The target was the paired amphipathic helix protein from Schizophyllaceae, or possibly one domain of it: MDQRAAHTSRDESTSSRGPPPTPPLGTDLDVSDALSYLDTVKACFRDRPEVYREFLDAMKDLKNQSIDIRQCVDRVVELFRGYPDLIVGFNVFLPRGSILDPNTFAVVRLPGS

The starting binder, numbered sequentially like the target, was this nanobody: QVQLQESGGGLVQAGGSLRLSCAASGSSIRILFAGWYRQAPGKQRELVAVITSGEIIYADSVKGRFTISRDNAKNTVYLQMDSLRPEDTAVYYCNALIGRPGWRLYWGQGTQVTVSS

Structure prediction before any mutation:
Amino acid sequence: MDQRAAHTSRDESTSSRGPPPTPPLGTDLDVSDALSYLDTVKACFRDRPEVYREFLDAMKDLKNQSIDIRQCVDRVVELFRGYPDLIVGFNVFLPRGSILDPNTFAVVRLPGS
Amino acid sequence: QVQLQESGGGLVQAGGSLRLSCAASGSSIRILFAGWYRQAPGKQRELVAVITSGEIIYADSVKGRFTISRDNAKNTVYLQMDSLRPEDTAVYYCNALIGRPGWRLYWGQGTQVTVSS
Repeated sequence: MDQRAAHTSRDESTSSRGPPPTPPLGTDLDVSDALSYLDTVKACFRDRPEVYREFLDAMKDLKNQSIDIRQCVDRVVELFRGYPDLIVGFNVFLPRGSILDPNTFAVVRLPGS
Repeated sequence: QVQLQESGGGLVQAGGSLRLSCAASGSSIRILFAGWYRQAPGKQRELVAVITSGEIIYADSVKGRFTISRDNAKNTVYLQMDSLRPEDTAVYYCNALIGRPGWRLYWGQGTQVTVSS
């Protein structure tokens, strides 16, 4: 029985190179996704810079735990009224276990994850 | 520019299985998350399952029976539906948030699932 040497597995798996960088913000997004979102928000409200500043304030308040996720989402939904894509895009900044539901604009949490 | 197309719906007997597919058309797309929703006659559309790169959420009514998955190479999201019940009868919709550039949420047109007793 001739066994041809097994094919060397490709080493382009994670064992051949270091893992890709993980996103620092949100649950499943990389850094460039977060930066792209922020650029998009800033451009959308170029003529109303107070909206962008208030958005940044909401994110700061969430990070500092001055408001909870629901309070932050409520502020973002109101700030971005009329811009549903930006509202849903805020998922970039939600901690693991929370998703902003595109159907209701409400936060959905994984219990006990 | 991006379009979501559901397929795989149909008529099935209770206890049966179906696999729904949601294919995103377009070049150089990045799906940030995707989900399946359903709307039964006379009811509001409700979440069934959502998948991100690291997390999956199911509605309580489908846990253990439905499985969401994705194939990034094909830009396709799947819903495997096992142990189907008549109350699973609905139009099933997929959605996907497509990022850079554009940051847009897309919804599919829906596919009918009918579970007979």

All structures and binding outcomes described here were computed by a predictive model, and none was measured.

The first mutation, Ile57→Ala in the binder's CDR2, left predicted binding essentially unchanged. Isoleucine had rested against target Ile99 and Leu110, whereas alanine reached only Leu110, and binder Trp103 picked up a contact with target Phe93. The larger side chain appeared dispensable here, but the parent sequence was kept.

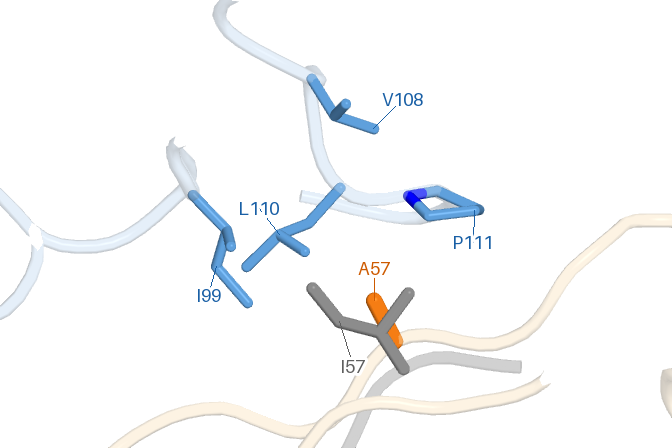
Ile57→Ala, with the old side chain in gray, the new one in orange, and target Ile99, Val108, Leu110 and Pro111 in blue. Throughout, dashed lines are the polar contacts of just the one model drawn; the text counts only contacts that most of the models share.

Arg100→His, in CDR3, also made little difference to predicted affinity. Arginine had formed a salt bridge with target Asp33, a hydrogen bond to Ser32 and a contact with Ser36, all on a target helix. Histidine merely grazed Ser36, and binder Val50 lost contact with target Ile99.

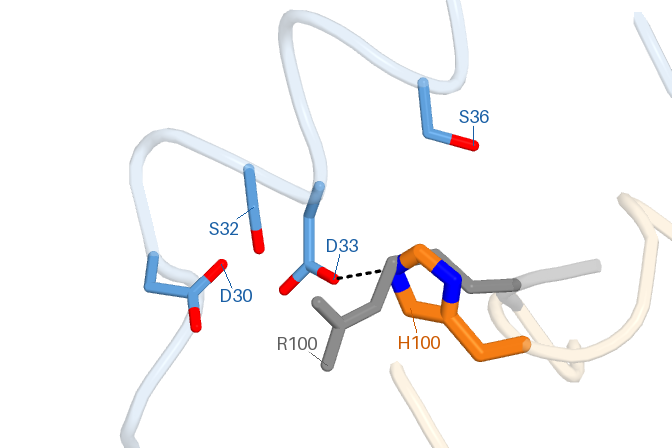
Arg100→His beside target Ser32, Asp33 and Ser36.

With Arg100→Ser, the modelled interaction again held steady. Serine scarcely reached target Ser36, while binder Glu55 gained a contact with target Leu110. Two different replacements had now given up the salt bridge without evident cost, perhaps because exposed charges interact almost as favorably with water as with each other.

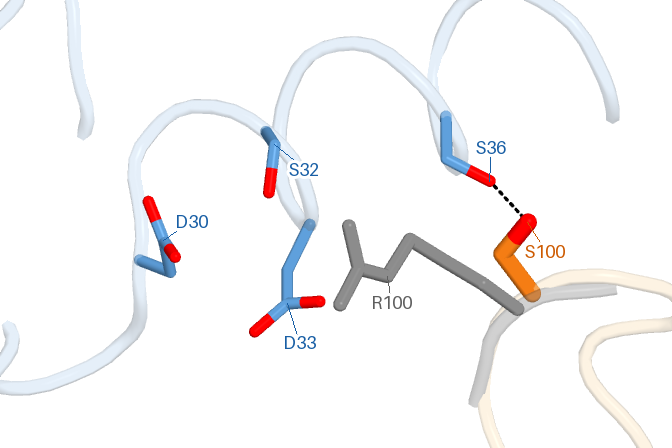
Arg100→Ser near target Ser32, Asp33 and Ser36.

The mutant Arg30→Ser/Ile57→Ser/Leu97→Phe was predicted to bind worse. In the parent sequence, these positions had supplied a CDR1 salt bridge to target Asp33, CDR2 packing against target Ile99 and Leu110, and a CDR3 contact with target Val88. The mutant could not be placed reliably on the target, so the loss could not be traced to any one contact.

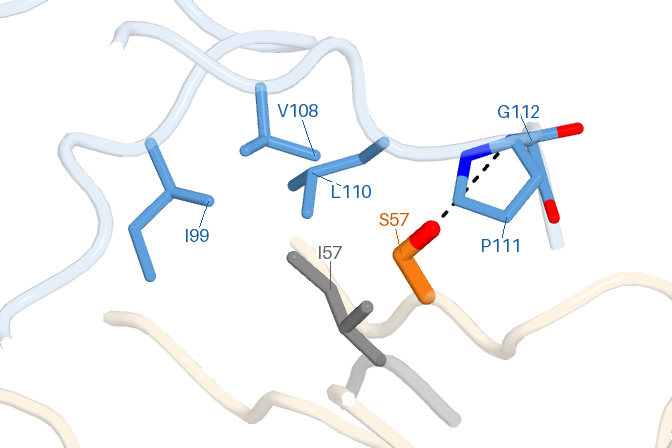
Ile57→Ser with target Ile99, Val108 and Leu110.

Predicted affinity stayed level with Glu55→Arg in CDR2. Glutamate had lain against target Arg96 and hydrogen-bonded to the backbone of Gly97. In a shifted pose, arginine kept the Arg96 contact and bonded instead to the target backbone at Leu94, Pro95 and Ser98. This stretch thus seemed to accommodate either charge.

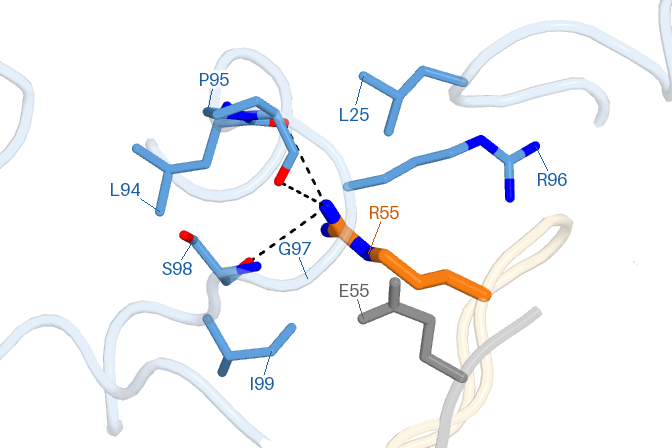
Glu55→Arg alongside target Leu94, Pro95, Arg96, Gly97 and Ser98.

Leu32→Phe/Glu55→Asp/Ile57→Ala was predicted to bind about as well as the parent sequence. In CDR1, phenylalanine settled against target Leu29 and Asp33, which leucine had only brushed. Aspartate preserved the contacts of glutamate and added target Leu110, while alanine again gave up target Ile99. Small gains and losses may have cancelled.

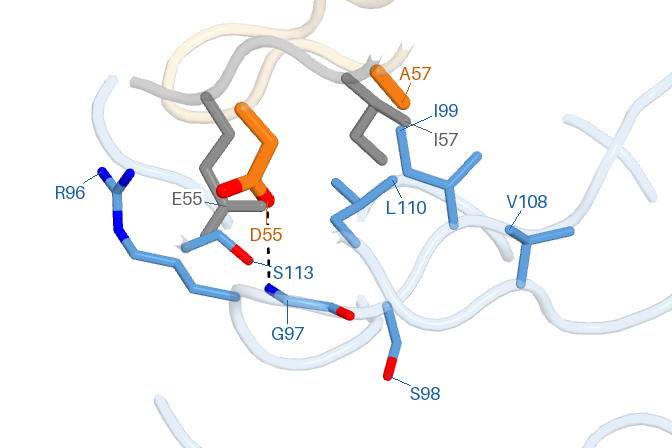
Glu55→Asp and Ile57→Ala with target Arg96, Gly97, Ile99 and Leu110.

The modelled interaction weakened with Glu55→Trp/Leu97→Ile/Trp103→Tyr. Tryptophan at position 55 lay against target Arg96 and Ile99 but lacked the hydrogen bond to Gly97, and isoleucine kept the contact with target Val88. In CDR3, Trp103 had touched target Asp33, Tyr37, Gly89 and Val92 and hydrogen-bonded to Ser36; tyrosine lost Gly89 and bonded to the Asp33 backbone instead. The pose also shifted, and no single mutation could be held responsible.

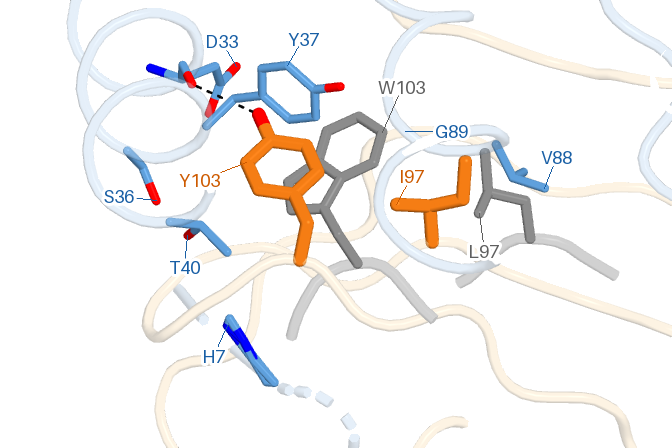
Trp103→Tyr and Leu97→Ile among target Asp33, Ser36, Tyr37, Val88 and Gly89.

Predicted affinity rose with Leu32→Phe/Phe33→Ile/Glu55→Asp, which became the parent sequence. Binder Phe32 leaned on target Leu29, and its CDR1 neighbor Ile33 kept target Asn91 while releasing Pro102. Binder Asp55 retained the bond to target Gly97, formed a salt bridge with Arg96 and reached Ile99 and Leu110, while binder Thr52 also met Ile99. The mutations at positions 32 and 55 had brought no gain alongside Ile57→Ala, so the smaller residue at 33, the retained Ile57, or both may have helped CDR2 to seat more closely.

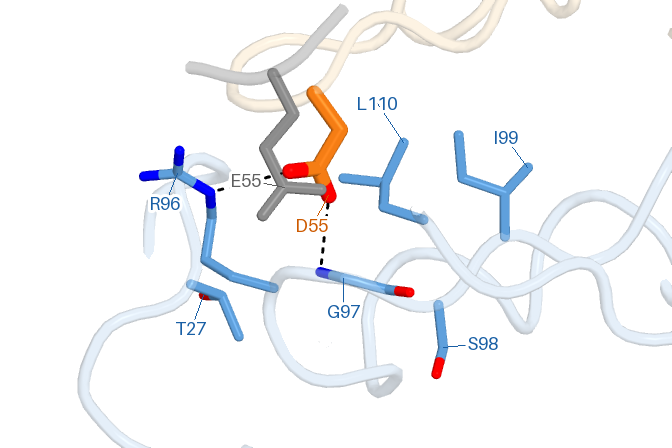
Glu55→Asp with target Arg96, Gly97, Ile99 and Leu110.

On this new background, Leu97→Ser/Trp103→Leu/Leu105→Phe left predicted binding unchanged. Serine largely withdrew from target Val88, but phenylalanine covered it, along with Pro84, Asp85 and Pro102, and preserved the backbone hydrogen bond to Asp85. Leucine at position 103 lost the bond to target Ser36 yet nestled among Leu29, Tyr37, Gly89 and Val92. Other contacts came and went, and the redistributed hydrophobic packing of CDR3 plausibly offset the losses.

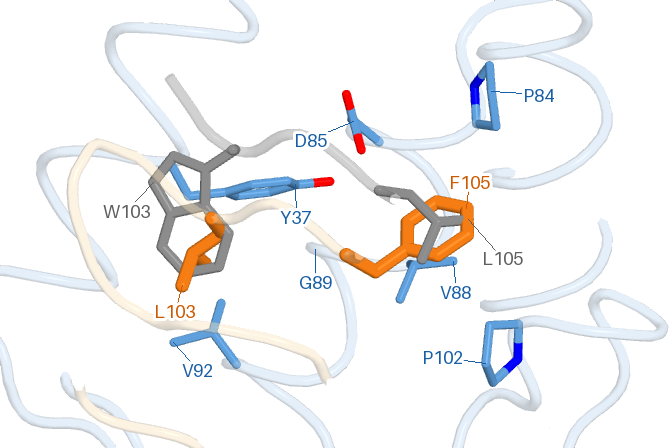
Trp103→Leu and Leu105→Phe with target Tyr37, Asp85, Val88, Val92 and Pro102.

Arg30→Lys had no appreciable effect on predicted affinity. Lysine reproduced the salt bridge to target Asp33, suggesting that either positive side chain served. Binder Arg100 ceased to lie against target Ser32 and Ser36, without apparent penalty.

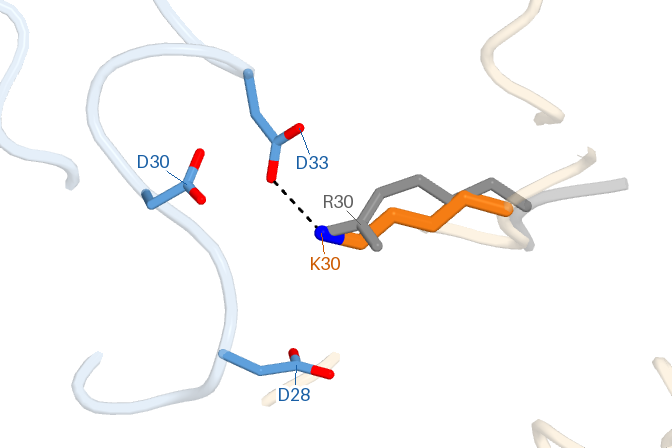
Arg30→Lys near target Asp28, Asp30 and Asp33.

The CDR2 mutant Ile56→Tyr was likewise predicted to bind no better or worse. Both residues only skimmed target Leu110, so the aromatic ring probably found little additional surface to cover.

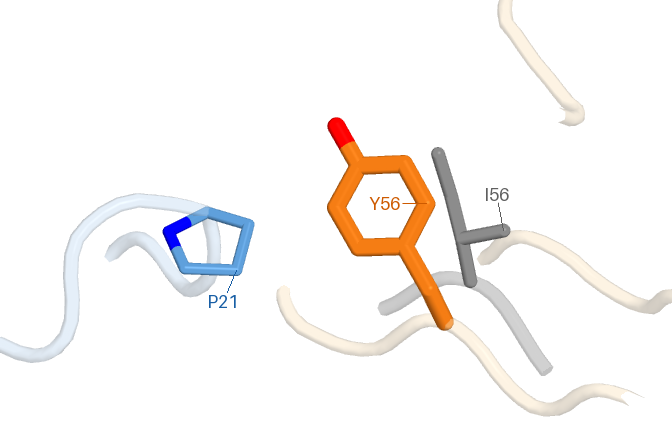
Ile56→Tyr shown with target Pro21.

Trp103→Asn reduced predicted binding. The indole had fitted against target Asp33, Tyr37 and Gly89 and hydrogen-bonded to Ser36, whereas asparagine made only glancing contacts with target Ser36, Tyr37, Thr40 and Asp85. Binder Arg100 and Trp107 also lost packing. A small polar amide presumably could not fill this site between target helices.

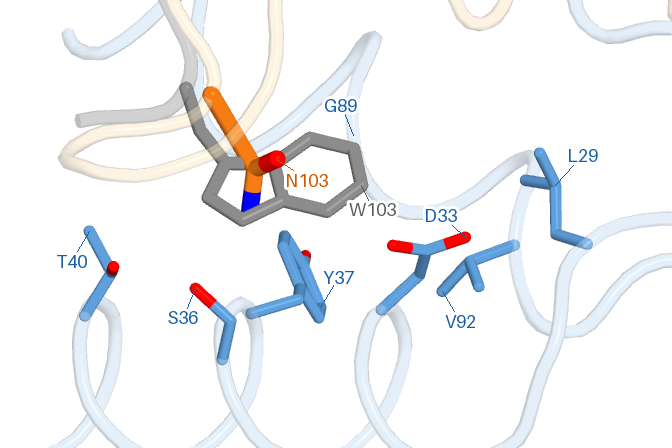
Trp103→Asn among target Asp33, Ser36, Tyr37, Thr40 and Gly89.

Predicted affinity fell with Phe32→Arg. Arginine exchanged the hydrophobic contact with target Leu29 for a salt bridge to Asp33, and binder Arg100 lost its packing against target Ser32 and Ser36. Since binder Arg30 already paired with Asp33, another positive charge may have added too little to repay its removal from water.

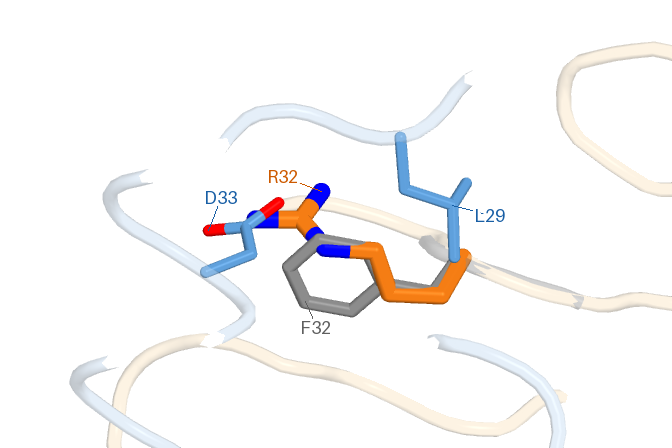
Phe32→Arg beside target Leu29 and Asp33.

Trp103→Tyr, now made alone, weakened the modelled interaction. Tyrosine kept target Asp33 and Tyr37 and reached Val92, but again lost Gly89 and traded the Ser36 hydrogen bond for one to the Asp33 backbone. Binder Gly102 gained a backbone bond to target Thr40, while binder Arg100 lost packing. Leucine had been tolerated here, albeit with other mutations, so shape and hydrophobicity may have mattered more than aromaticity.

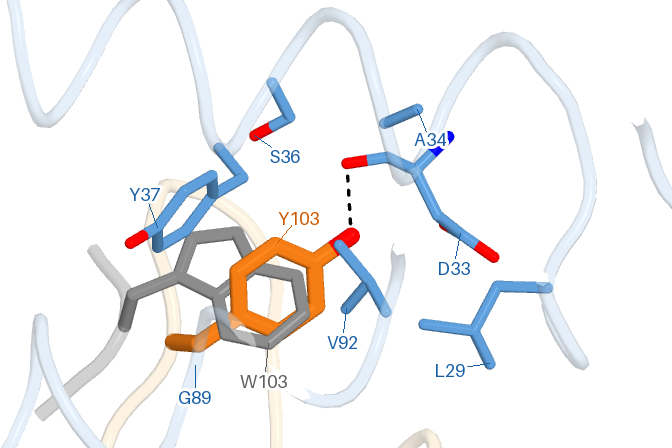
Trp103→Tyr with target Asp33, Ser36, Tyr37, Gly89 and Val92.

Ile33→Thr/Gly102→Ala/Leu105→Tyr was predicted to bind far worse. Threonine nearly lost target Asn91, and alanine lost the faint contact of glycine with target Thr40. Tyrosine kept the backbone bond to target Asp85 and added packing there and against Val88 and Pro102, but Arg45 in the binder framework lost a hydrogen bond to target Asn103. Polarity at position 33 or strain in a loop deprived of glycine could have contributed, although the mutations were not separated.

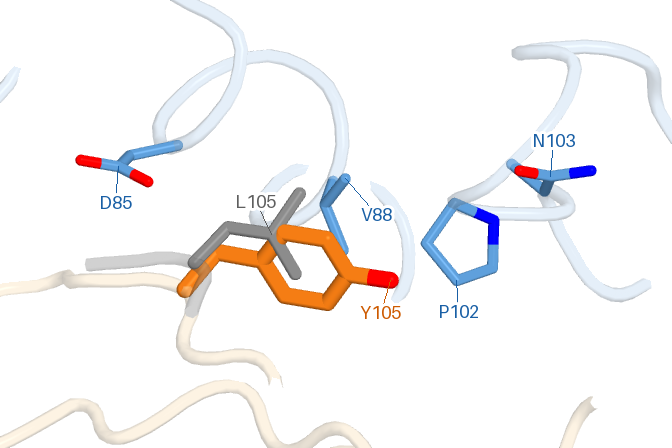
Leu105→Tyr near target Asp85, Val88, Pro102 and Asn103.

Gly54→Arg, in CDR2, improved predicted binding and was carried forward. Glycine had offered only a backbone hydrogen bond to target Arg96. Arginine kept it, lay along Arg96 and bonded to the target backbone at Asn91 and Leu94. Its long side chain, well suited to donating hydrogen bonds to carbonyls, apparently outweighed the loss of the contact between binder Phe32 and target Leu29 and of the salt bridge between binder Asp55 and target Arg96.

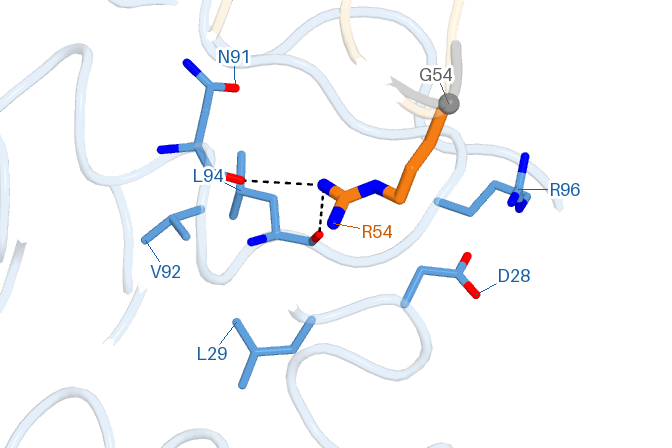
Gly54→Arg with target Asn91, Val92, Leu94 and Arg96.

With Ile98→Leu in CDR3, the modelled interaction grew stronger, and this mutation joined the parent sequence. Neither residue touched the target consistently. Nearby, binder Trp103 gained packing against target Ser36 and lost Gly89, while binder Leu105 exchanged target Pro102 for Asp85. An effect on loop shape was possible, but the contacts did not explain the gain.

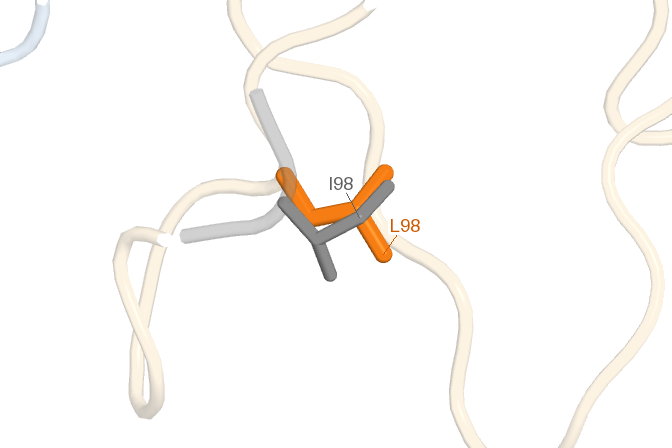
Ile98→Leu, with no target residue near enough to be drawn.

The best design overall, Leu32→Phe/Phe33→Ile/Gly54→Arg/Glu55→Asp/Ile98→Leu, had a confidently modelled interface and was predicted to bind far better than the starting nanobody: QVQLQESGGGLVQAGGSLRLSCAASGSSIRIFIAGWYRQAPGKQRELVAVITSRDIIYADSVKGRFTISRDNAKNTVYLQMDSLRPEDTAVYYCNALLGRPGWRLYWGQGTQVTVSS

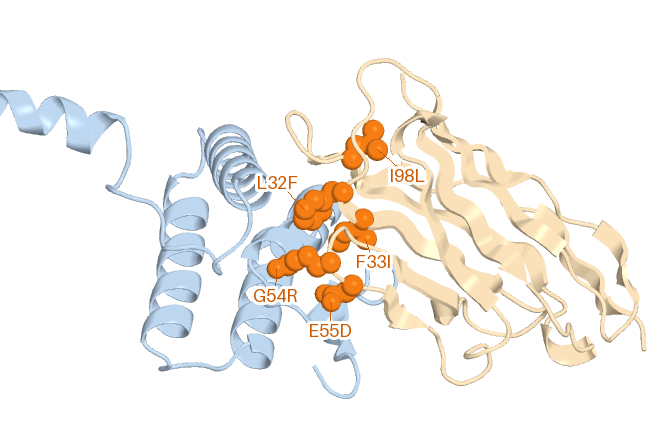
The final complex, with the target in pale blue, the binder in pale orange and the mutated side chains as orange spheres.

Taken together, the predictions favored a large hydrophobic residue at binder position 103, set against the target helix bearing Asp33, Ser36 and Tyr37, where tryptophan also supplied a hydrogen bond. In CDR2 they favored Arg54 reaching the backbone of the target loop around Leu94. Binder Asp55, bonded to target Gly97, was favored as part of a set with nonpolar Phe32 and Ile33, which finally lay against target Asn91 and Val92, and Pro102, respectively. Leucine was preferred to isoleucine at binder position 98 despite making no steady contact.

Around these positions, the best design retained nonpolar packing from binder Val50 and Ile57 onto target Ile99, and from binder Leu97 onto target Val88. It also kept salt bridges from binder Arg30 and Arg104 to target Asp33 and Asp85, respectively, and framework contacts with target Asp101 and Asn103, although most of these were never tested singly. Binder positions 56, 57 and 100 tolerated the single replacements tried. The predictions disfavored asparagine or tyrosine at 103, arginine at 32 despite its added salt bridge, and above all the combination Ile33→Thr/Gly102→Ala/Leu105→Tyr.